A leucine set between two glycines was the most distinctive residue of the site, a bulky hydrophobic side chain in a loop of otherwise small residues. The loop belonged to the ascorbate-specific IIB component of a Bacillaceae phosphotransferase system, and the binder was an antibody Fv. All structures and shifts in binding described here were computed, and none was observed in an experiment.

The target sequence was: MNKKPEILMVCGAGLGSSFACEMNVEDVLKEQNMEAKLSHCDISTASSTPADVIVTGANFESQFKQYDIQIPIIYLQRMVDKNEIRDKLLPELEKL

The starting design was: VH: QVQLQQSDAELVKPGASVKISCKASGYTFTSYYMHWAKQKPEQGLEWIGYIHPKDGDTKYNEKFKGKATLTADKSSSTAYMQLNSLTSEDSAVYFCKRSYPDHWGQGTTLTVSS VL: DIQMTQSPASLSVSVGETVTITCRASENVFDELAWYQQKQGKSPQLLVYAADVLVDGVPSRFSGSGSGTQYSLKINSLQSEDFGSYYCQHELDYPLTFGGGTRLEIK

Folding the sequences together gives this model.
């Protein structure tokens, strides 16, 4: 890829799980010797925030389907599950 | 060292307004959400709402819409909560809290007395 | 709104005892649940988030568990510094409601 991918974590504002998700993504990237630009926001601003991939909780799936979002969205059952993040995120990053 | 310093206790009359400040230091103010909560002495905590200082995005508990207004001043790294049309039911301790990693202000006691 | 029913409202216990505090949500909160400790006259402090993740520095005698609508905070072998009030809060959707609290007092 020609630049660092931008990964946006979307969860409720200021919840521990969203910050923990960002840290776990950072750890997974380090394991794979990969770099990315990480950020997080609330769902209310997610559709207007630039990103290459969105990572969010499965409970938000119905809300995201109402938007016309053209980038990949990864739905996690647990935002703090590092193994789930590894299994779902890495294949999507390889496509970028 | 992360610190949230809230303004001093207020004693006000019914019908007045008050603006409680929460000055942040020790971290990037615009990178975290700021939440507000209310606590009466023998009651639980109530979530009032949040503001994201980066863009001013706010969300309010419906119970506090029209009562509370949340703002943030990026240049001073200070969040504010204005409470309007005060009654004795607004007497409480009010906290600001940064999003995770969790950090709370010391609380501001508001007493509304006739 | 999601209601959080916390029990017991208060509890008198001795140092060294094991305590379990429960929190029931009116609907599934998908493990988006936090526990706070508040000592007399102080601000709350986060102990647990995501139902079972301990904040760095919180003693291992604290543990969170549960799923769906039923969650618990367990305190093994209570210490004198553990007395105070405890609150759960769901973090799934707005408003982010708290449980009614549990006052943990010295017997």
């Amino acid at each position: 890829m020609n630049k660092k991918p931008e990964i946006l974590m979307v969860c409720g504002a200021g919840l521990g799980s969203s910050f923990a998700c960002e840290m776990n993504v950072e750890d997974v990237l380090k394991e794979q010797n990969m770099e990315a630009k990480l950020s997080h926001c609330d769902i209310s601003t997610a559709s207007s925030t630039p990103a290459d991939v969105i990572v969010t909780g499965a409970n938000f799936e119905s809300q995201f389907k109402q938007y016309d979002i053209q980038i990949p969205i990864i739905y996690l059952q647990r935002m703090v599950d590092k193994n789930e993040i590894r299994d779902k995120l890495l294949p999507e990053l390889e496509k970028l | 060292q992360v610190q949230l310093q809230q303004s001093d206790a207020e004693l006000v009359k019914p019908g007045a307004s008050v603006k409680i400040s929460c000055k942040a230091s020790g971290y990037t103010f615009t990178s975290y959400y700021m939440h507000w909560a209310k606590q009466k002495p023998e009651q639980g905590l109530e979530w009032i709402g949040y503001i994201h200082p980066k863009d001013g995005d706010t969300k309010y508990n419906e119970k506090f819409k029209g009562k509370a207004t949340l703002t943030a001043d990026k240049s001073s790294s200070t969040a504010y909560m204005q409470l309007n049309s005060l009654t004795s039911e607004d007497s409480a301790v009010y906290f600001c809290k940064r999003s995770y990693p969790d950090h709370w202000g010391q609380g501001t006691t508001l007493t509304v007395s006739s | 709104d999601i209601q959080m029913t916390q029990s017991p409202a208060s509890l008198s216990v001795s140092v060294g005892e094991t305590v379990t505090i429960t929190c029931r949500a009116s609907e599934n909160v998908f493990d988006e649940l936090a526990w706070y400790q508040q000592k007399q006259g102080k601000s709350p402090q986060l102990l647990v988030y995501a139902a079972d993740v301990l904040v760095d520095g919180v003693p291992s005698r604290f543990s969170g568990s549960g799923s769906g609508t039923q969650y618990s905070l367990k305190i093994n072998s209570l210490q004198s510094e553990d007395f105070g009030s405890y609150y759960c809060q769901h973090e799934l959707d707005y408003p982010l409601t708290f449980g009614g609290g549990t006052r943990l007092e010295i017997k």

Numbering runs sequentially along each chain, without an antibody scheme. Binder residues are marked heavy or light, and all others belong to the target.

The first mutant carried asparagine in place of heavy Asp57, which grazed Ser44 and Thr45, and tryptophan in place of light Phe30, which rested on Asn59. It ranked level with the starting design, and neither change was kept. The asparagine brushed Thr45, while the larger ring stayed on Asn59 without finding another steady partner.

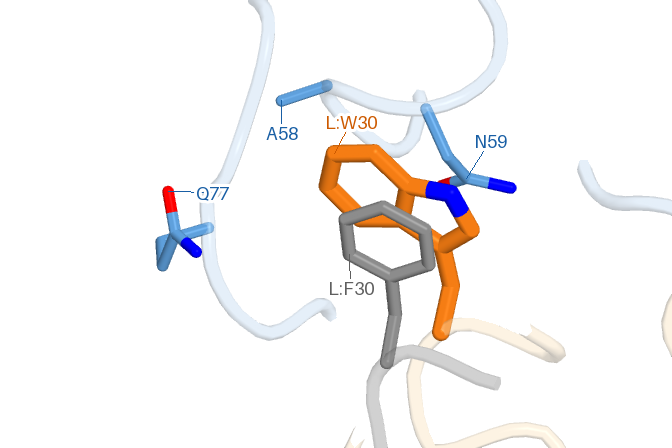
Tryptophan in place of light Phe30 near target Ala58, Asn59 and Gln77, with the old side chain gray, the new one orange and target residues blue. Throughout, dashed lines are the polar contacts of just the one model drawn; some don't hold up in repeat predictions, and the text doesn't count them.

Tyrosine in place of heavy Asp57 was then paired with arginine in place of light Glu91, a CDR-L3 residue lying against Leu15. The pair was predicted to diminish binding. No reliable pose emerged, so the reversal of charge beside the target loop remained only a possible cause.

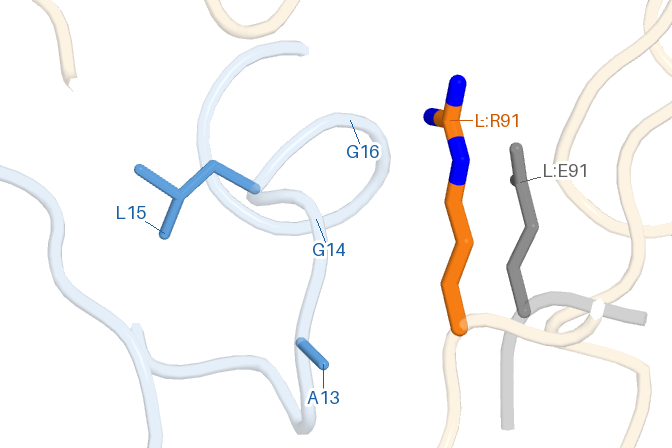
Arginine in place of light Glu91, beside target Ala13 to Gly16.

Another mutant had proline in place of heavy Tyr100, which covered Gly16 and Phe19 from CDR-H3, and glutamine in place of light Phe30, the ring on Asn59. It ranked worse and could not be placed with confidence. The loss of aromatic surface at either position may have been responsible.

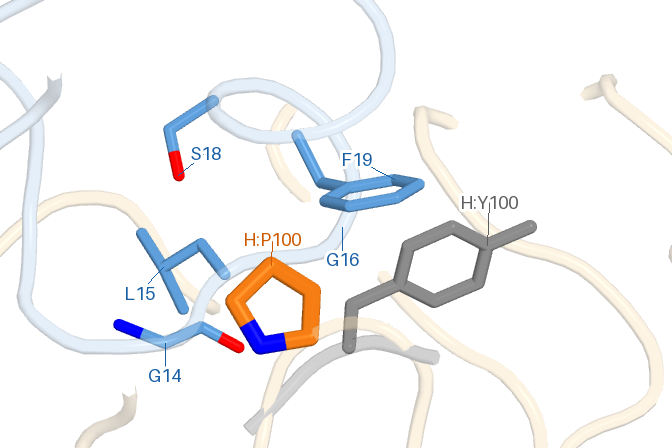
Proline in place of heavy Tyr100, laid onto the earlier design's pose near target Gly16 and Phe19.

Histidine in place of heavy Ser99 altered a CDR-H3 residue with no steady target contact. This mutant came out behind in the prediction. Its placement was uncertain, leaving no contacts to explain why.

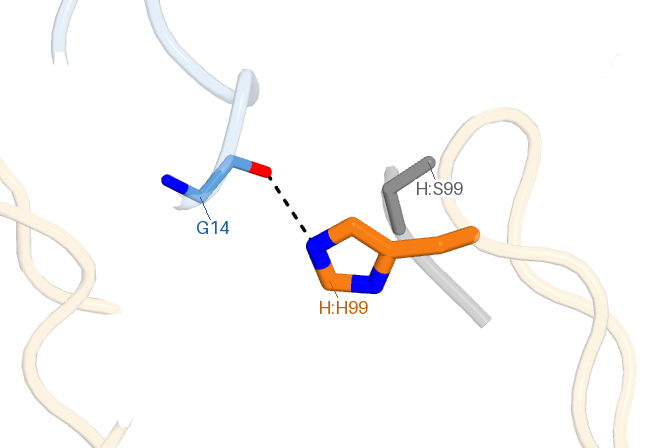
Histidine in place of heavy Ser99, near target Gly14.

Asparagine in place of heavy Tyr50, which skimmed Ala13, Asp42 and Ser44, accompanied lysine in place of light Glu91, the neighbour of Leu15. The mutant was predicted to bind worse and had no dependable pose. A positive charge at light position 91 again fell under suspicion, though it was never tested alone.

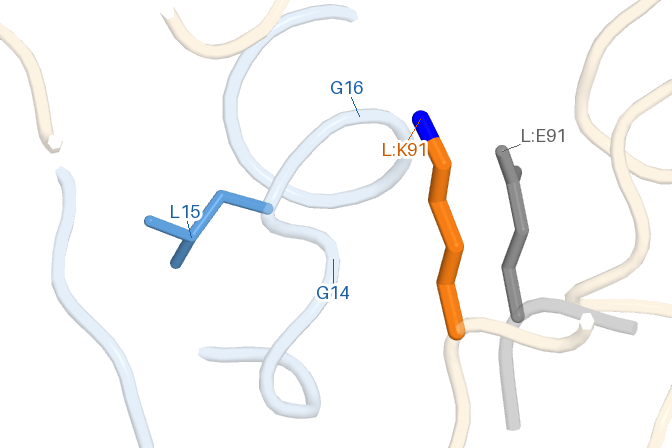
Lysine in place of light Glu91, beside target Gly14, Leu15 and Gly16.

Next came tyrosine in place of the unengaged heavy Ser99, with serine in place of light Glu32, which hydrogen-bonded to Ser17. The ranking hardly moved, and the starting design stood. The tyrosine reached Leu15, but the serine only grazed Ser17, and in a shifted pose light Ala50 and light Tyr94 lost their bonds to Arg78 and Asp42, respectively. Gains and losses may have cancelled, and the tolerance of tyrosine suggested that size alone did not explain the earlier histidine result.

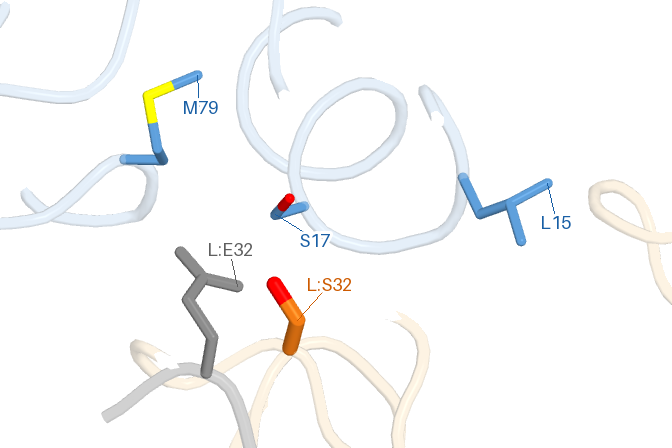
Serine in place of light Glu32, among target Leu15, Ser17 and Met79.

Arginine in place of heavy Tyr33, which bonded to the Asp42 backbone, was combined with valine in place of light Glu32, the partner of Ser17. The combination was predicted to be harmful. No trustworthy pose was found, and the disturbance of either polar contact could have contributed.

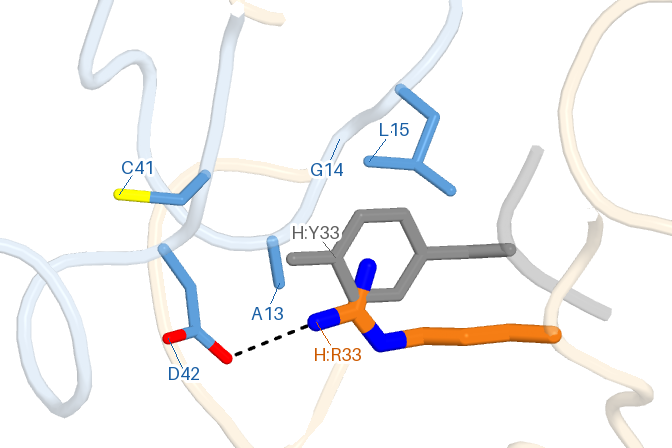
Arginine in place of heavy Tyr33, near target Ala13, Cys41 and Asp42.

Arginine in place of light Glu32 reversed the charge of the same CDR-L1 residue facing Ser17. It was predicted to boost binding, and this became the best design so far. The arginine lay along Ser17 and Met79 and hydrogen-bonded to Asn59 and the Cys11 backbone, although light Ala50 lost its contacts with Arg78 and Val80. A long hydrogen-bond donor probably reached acceptors that glutamate, serine and valine could not use.

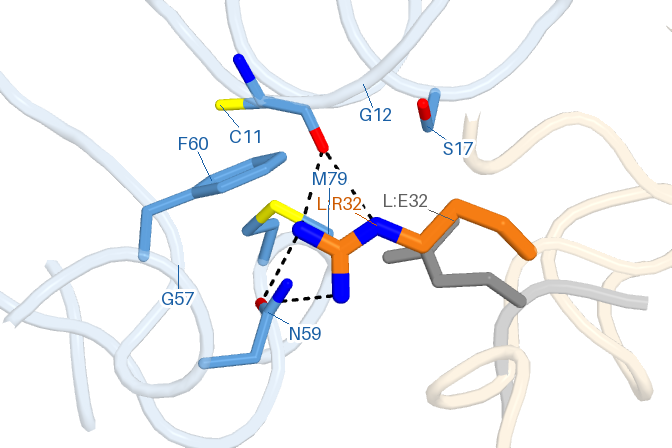
Arginine in place of light Glu32, among target Cys11, Ser17, Asn59 and Met79.

On that background, asparagine in place of heavy Lys59, which brushed Asp42, was joined by serine in place of light Glu91, which touched Leu15 and shared a backbone hydrogen bond with Ala13. The mutant ranked far worse and lacked a credible pose. Serine is uncharged, so loss of the glutamate itself may have mattered, although the heavy-chain change could not be excluded.

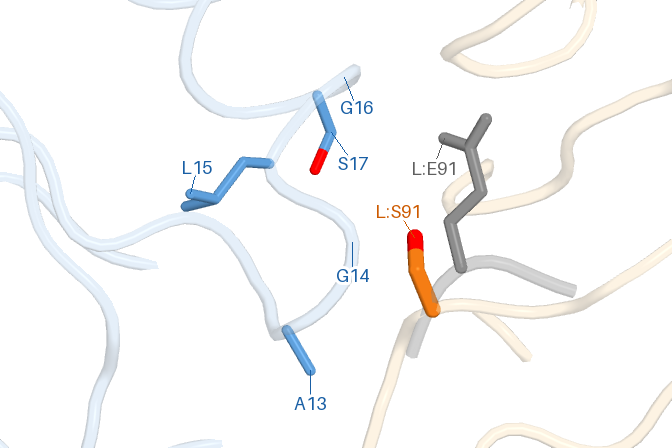
Serine in place of light Glu91, beside target Ala13 to Ser17.

Valine in place of heavy Tyr32, which had no steady contact, was tried with serine in place of light Leu92, whose backbone bonded to that of Ala13. This mutant came out ahead in the prediction, and both changes were carried forward. The serine backbone bonded to Asn59, and new hydrogen bonds joined heavy Ser99 to the Gly14 backbone and light Arg32 to Ser17, while light Phe30 reached Ala58. The valine made no steady contact. A smaller CDR-L3 residue may have let the interface settle, but this pair alone could not assign the credit.

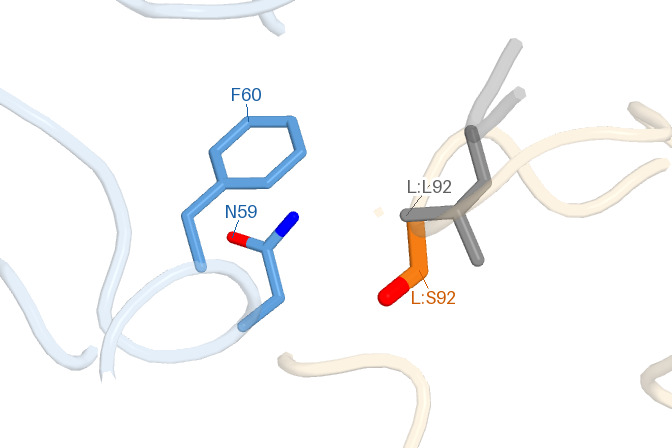
Serine in place of light Leu92, near target Asn59 and Phe60.

Histidine in place of heavy Tyr100 exchanged the ring over Gly16 and Phe19. The change was predicted to be harmless but brought no gain and was not retained. Histidine kept only the Phe19 contact, suggesting that ring against ring was the useful part.

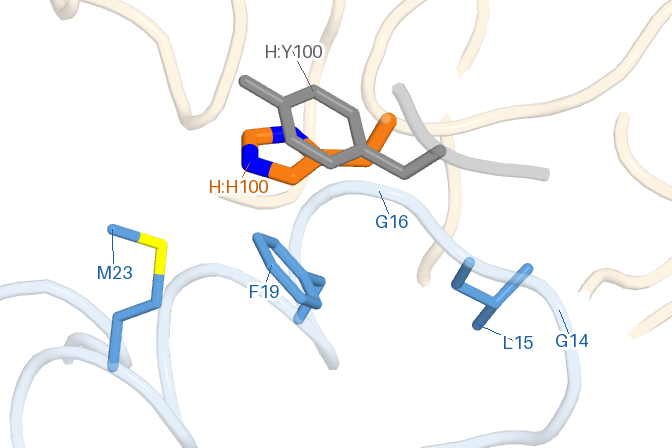
Histidine in place of heavy Tyr100, near target Gly16, Phe19 and Met23.

Asparagine in place of heavy Asp57, by now without steady contact, returned alongside histidine in place of light Asp93, which grazed Gln63. The mutant ranked better and became the best design so far. The asparagine merely brushed Ser44 and the histidine Asn59, while light Tyr94 lost its bond to the Ala13 backbone and light Leu96 left Leu15. These contacts did not explain the gain.

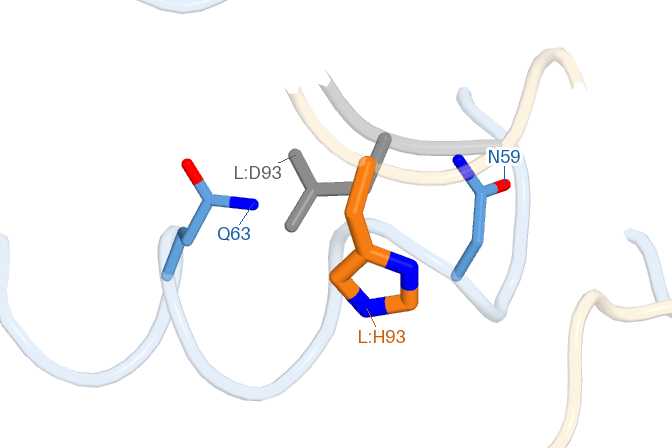
Histidine in place of light Asp93, near target Asn59 and Gln63.

Alanine in place of heavy Ser99, which lay on Gly14 and Leu15 and bonded to the Gly14 backbone, came with aspartate in place of light Phe30, which covered Ala58 and Asn59. Together they were predicted to diminish binding. Alanine kept the packing without the bond, aspartate lost Ala58, and light Arg32 traded its bonds to Cys11, Ser17 and Ser18 for one to the Leu76 backbone. Either the missing hydroxyl or the missing ring might have unsettled this network.

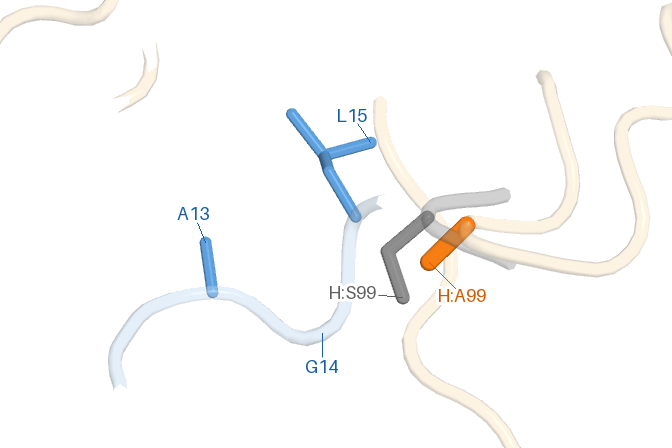
Alanine in place of heavy Ser99, beside target Ala13, Gly14 and Leu15.

Leucine in place of light Ser92, whose backbone bonded to Asn59, restored the starting residue. The mutant came out far behind in the prediction. Leucine only skimmed Gly12, Ala13 and Asn59, and although light Leu96 gained contact with the loop, heavy Tyr33, heavy His35 and heavy Tyr50 all lost contacts with Ala13. This isolated the value of the serine, whose small size probably helped the target loop seat against the heavy chain.

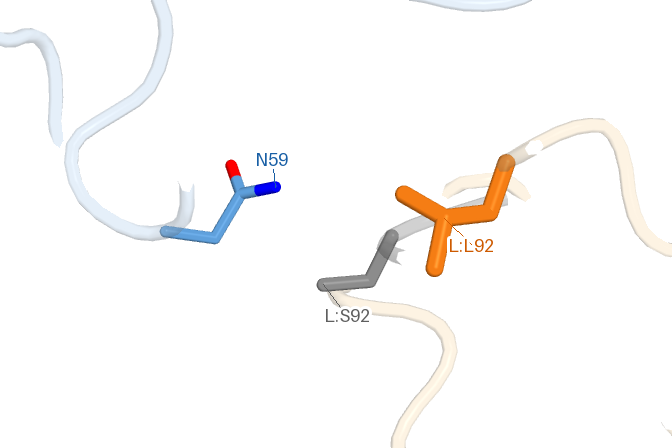
Leucine in place of light Ser92, near target Asn59.

Phenylalanine in place of heavy Tyr50, which touched Ala13 and hydrogen-bonded to Asp42, was paired with arginine in place of heavy Tyr100, the ring on Gly16 and Phe19. This mutant was predicted to bind far worse. Phenylalanine kept the packing but lost the bond, while arginine lay on Gly14 and Phe19, formed a salt bridge with Glu22 and bonded to His40. The new polar contacts apparently could not repay the loss of the hydroxyl, the ring or both.

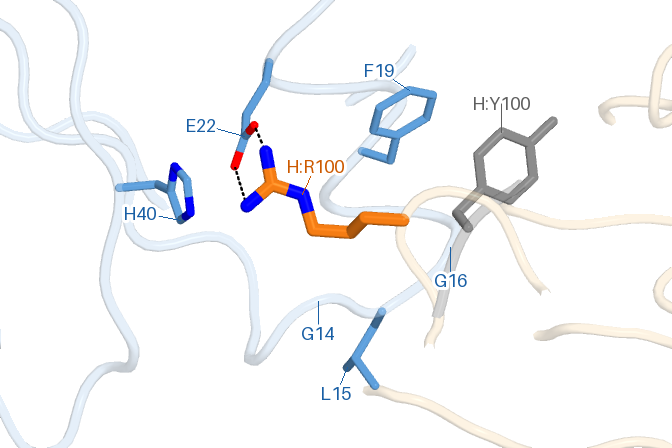
Arginine in place of heavy Tyr100, among target Gly14, Phe19, Glu22 and His40.

Aspartate in place of light Tyr49 changed a framework residue resting on Gly16. It ranked far worse. The aspartate still touched Gly16, but light Arg32 lost its bond to Asn59, heavy His35 left Leu15, and light Tyr94 exchanged packing on Ala13 for a bond to its backbone. A short charged group was probably a poor substitute for a broad ring on this largely nonpolar patch.

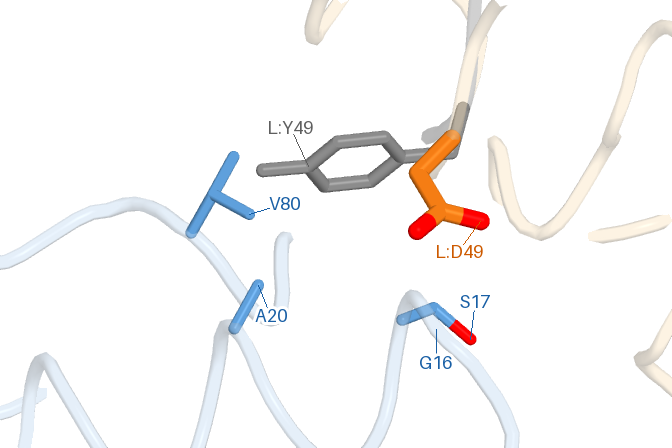
Aspartate in place of light Tyr49, near target Gly16, Ser17, Ala20 and Val80.

The best design overall carried heavy Val32, heavy Asn57, light Arg32, light Ser92 and light His93. It ranked far better than the start, and its interface was predicted with confidence.

Its sequence was: VH: QVQLQQSDAELVKPGASVKISCKASGYTFTSVYMHWAKQKPEQGLEWIGYIHPKDGNTKYNEKFKGKATLTADKSSSTAYMQLNSLTSEDSAVYFCKRSYPDHWGQGTTLTVSS VL: DIQMTQSPASLSVSVGETVTITCRASENVFDRLAWYQQKQGKSPQLLVYAADVLVDGVPSRFSGSGSGTQYSLKINSLQSEDFGSYYCQHESHYPLTFGGGTRLEIK

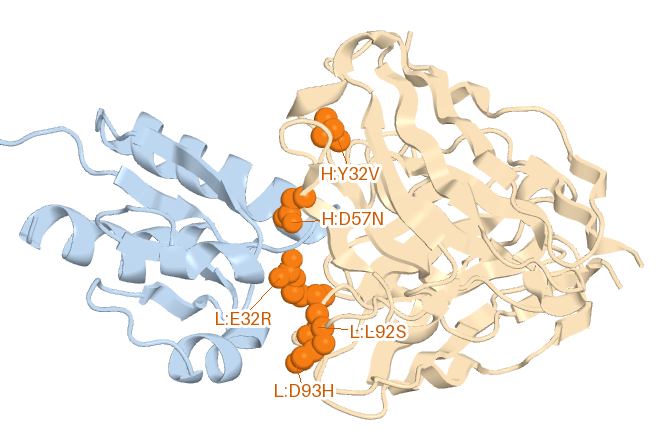
The whole final complex, with the target pale blue, the binder pale orange and side chains that differ from the start as orange spheres.

The predictions favoured a binder that enclosed the target segment from Cys11 to Ser18, hydrogen-bonding to its backbone and packing around Leu15. Single changes gave the clearest support to a long donor at light Arg32, a small residue at light Ser92 and an aromatic ring at light Tyr49. A ring at heavy position 100 also suited Phe19, with histidine serving about as well as tyrosine. Paired changes pointed less firmly to keeping light Glu91, light Phe30 and the hydroxyls of heavy Ser99 and heavy Tyr50. Other modelled contacts were never varied: heavy His35 on the loop, light Tyr94 on Asp42, light Val53 on Val80, and the salt bridges from light Asp31 and light Asp52 to Arg78. The predictions disfavoured leucine at light position 92, aspartate at light position 49 and histidine at heavy position 99, and they did not reward an added salt bridge when an established ring and hydroxyl were given up with it.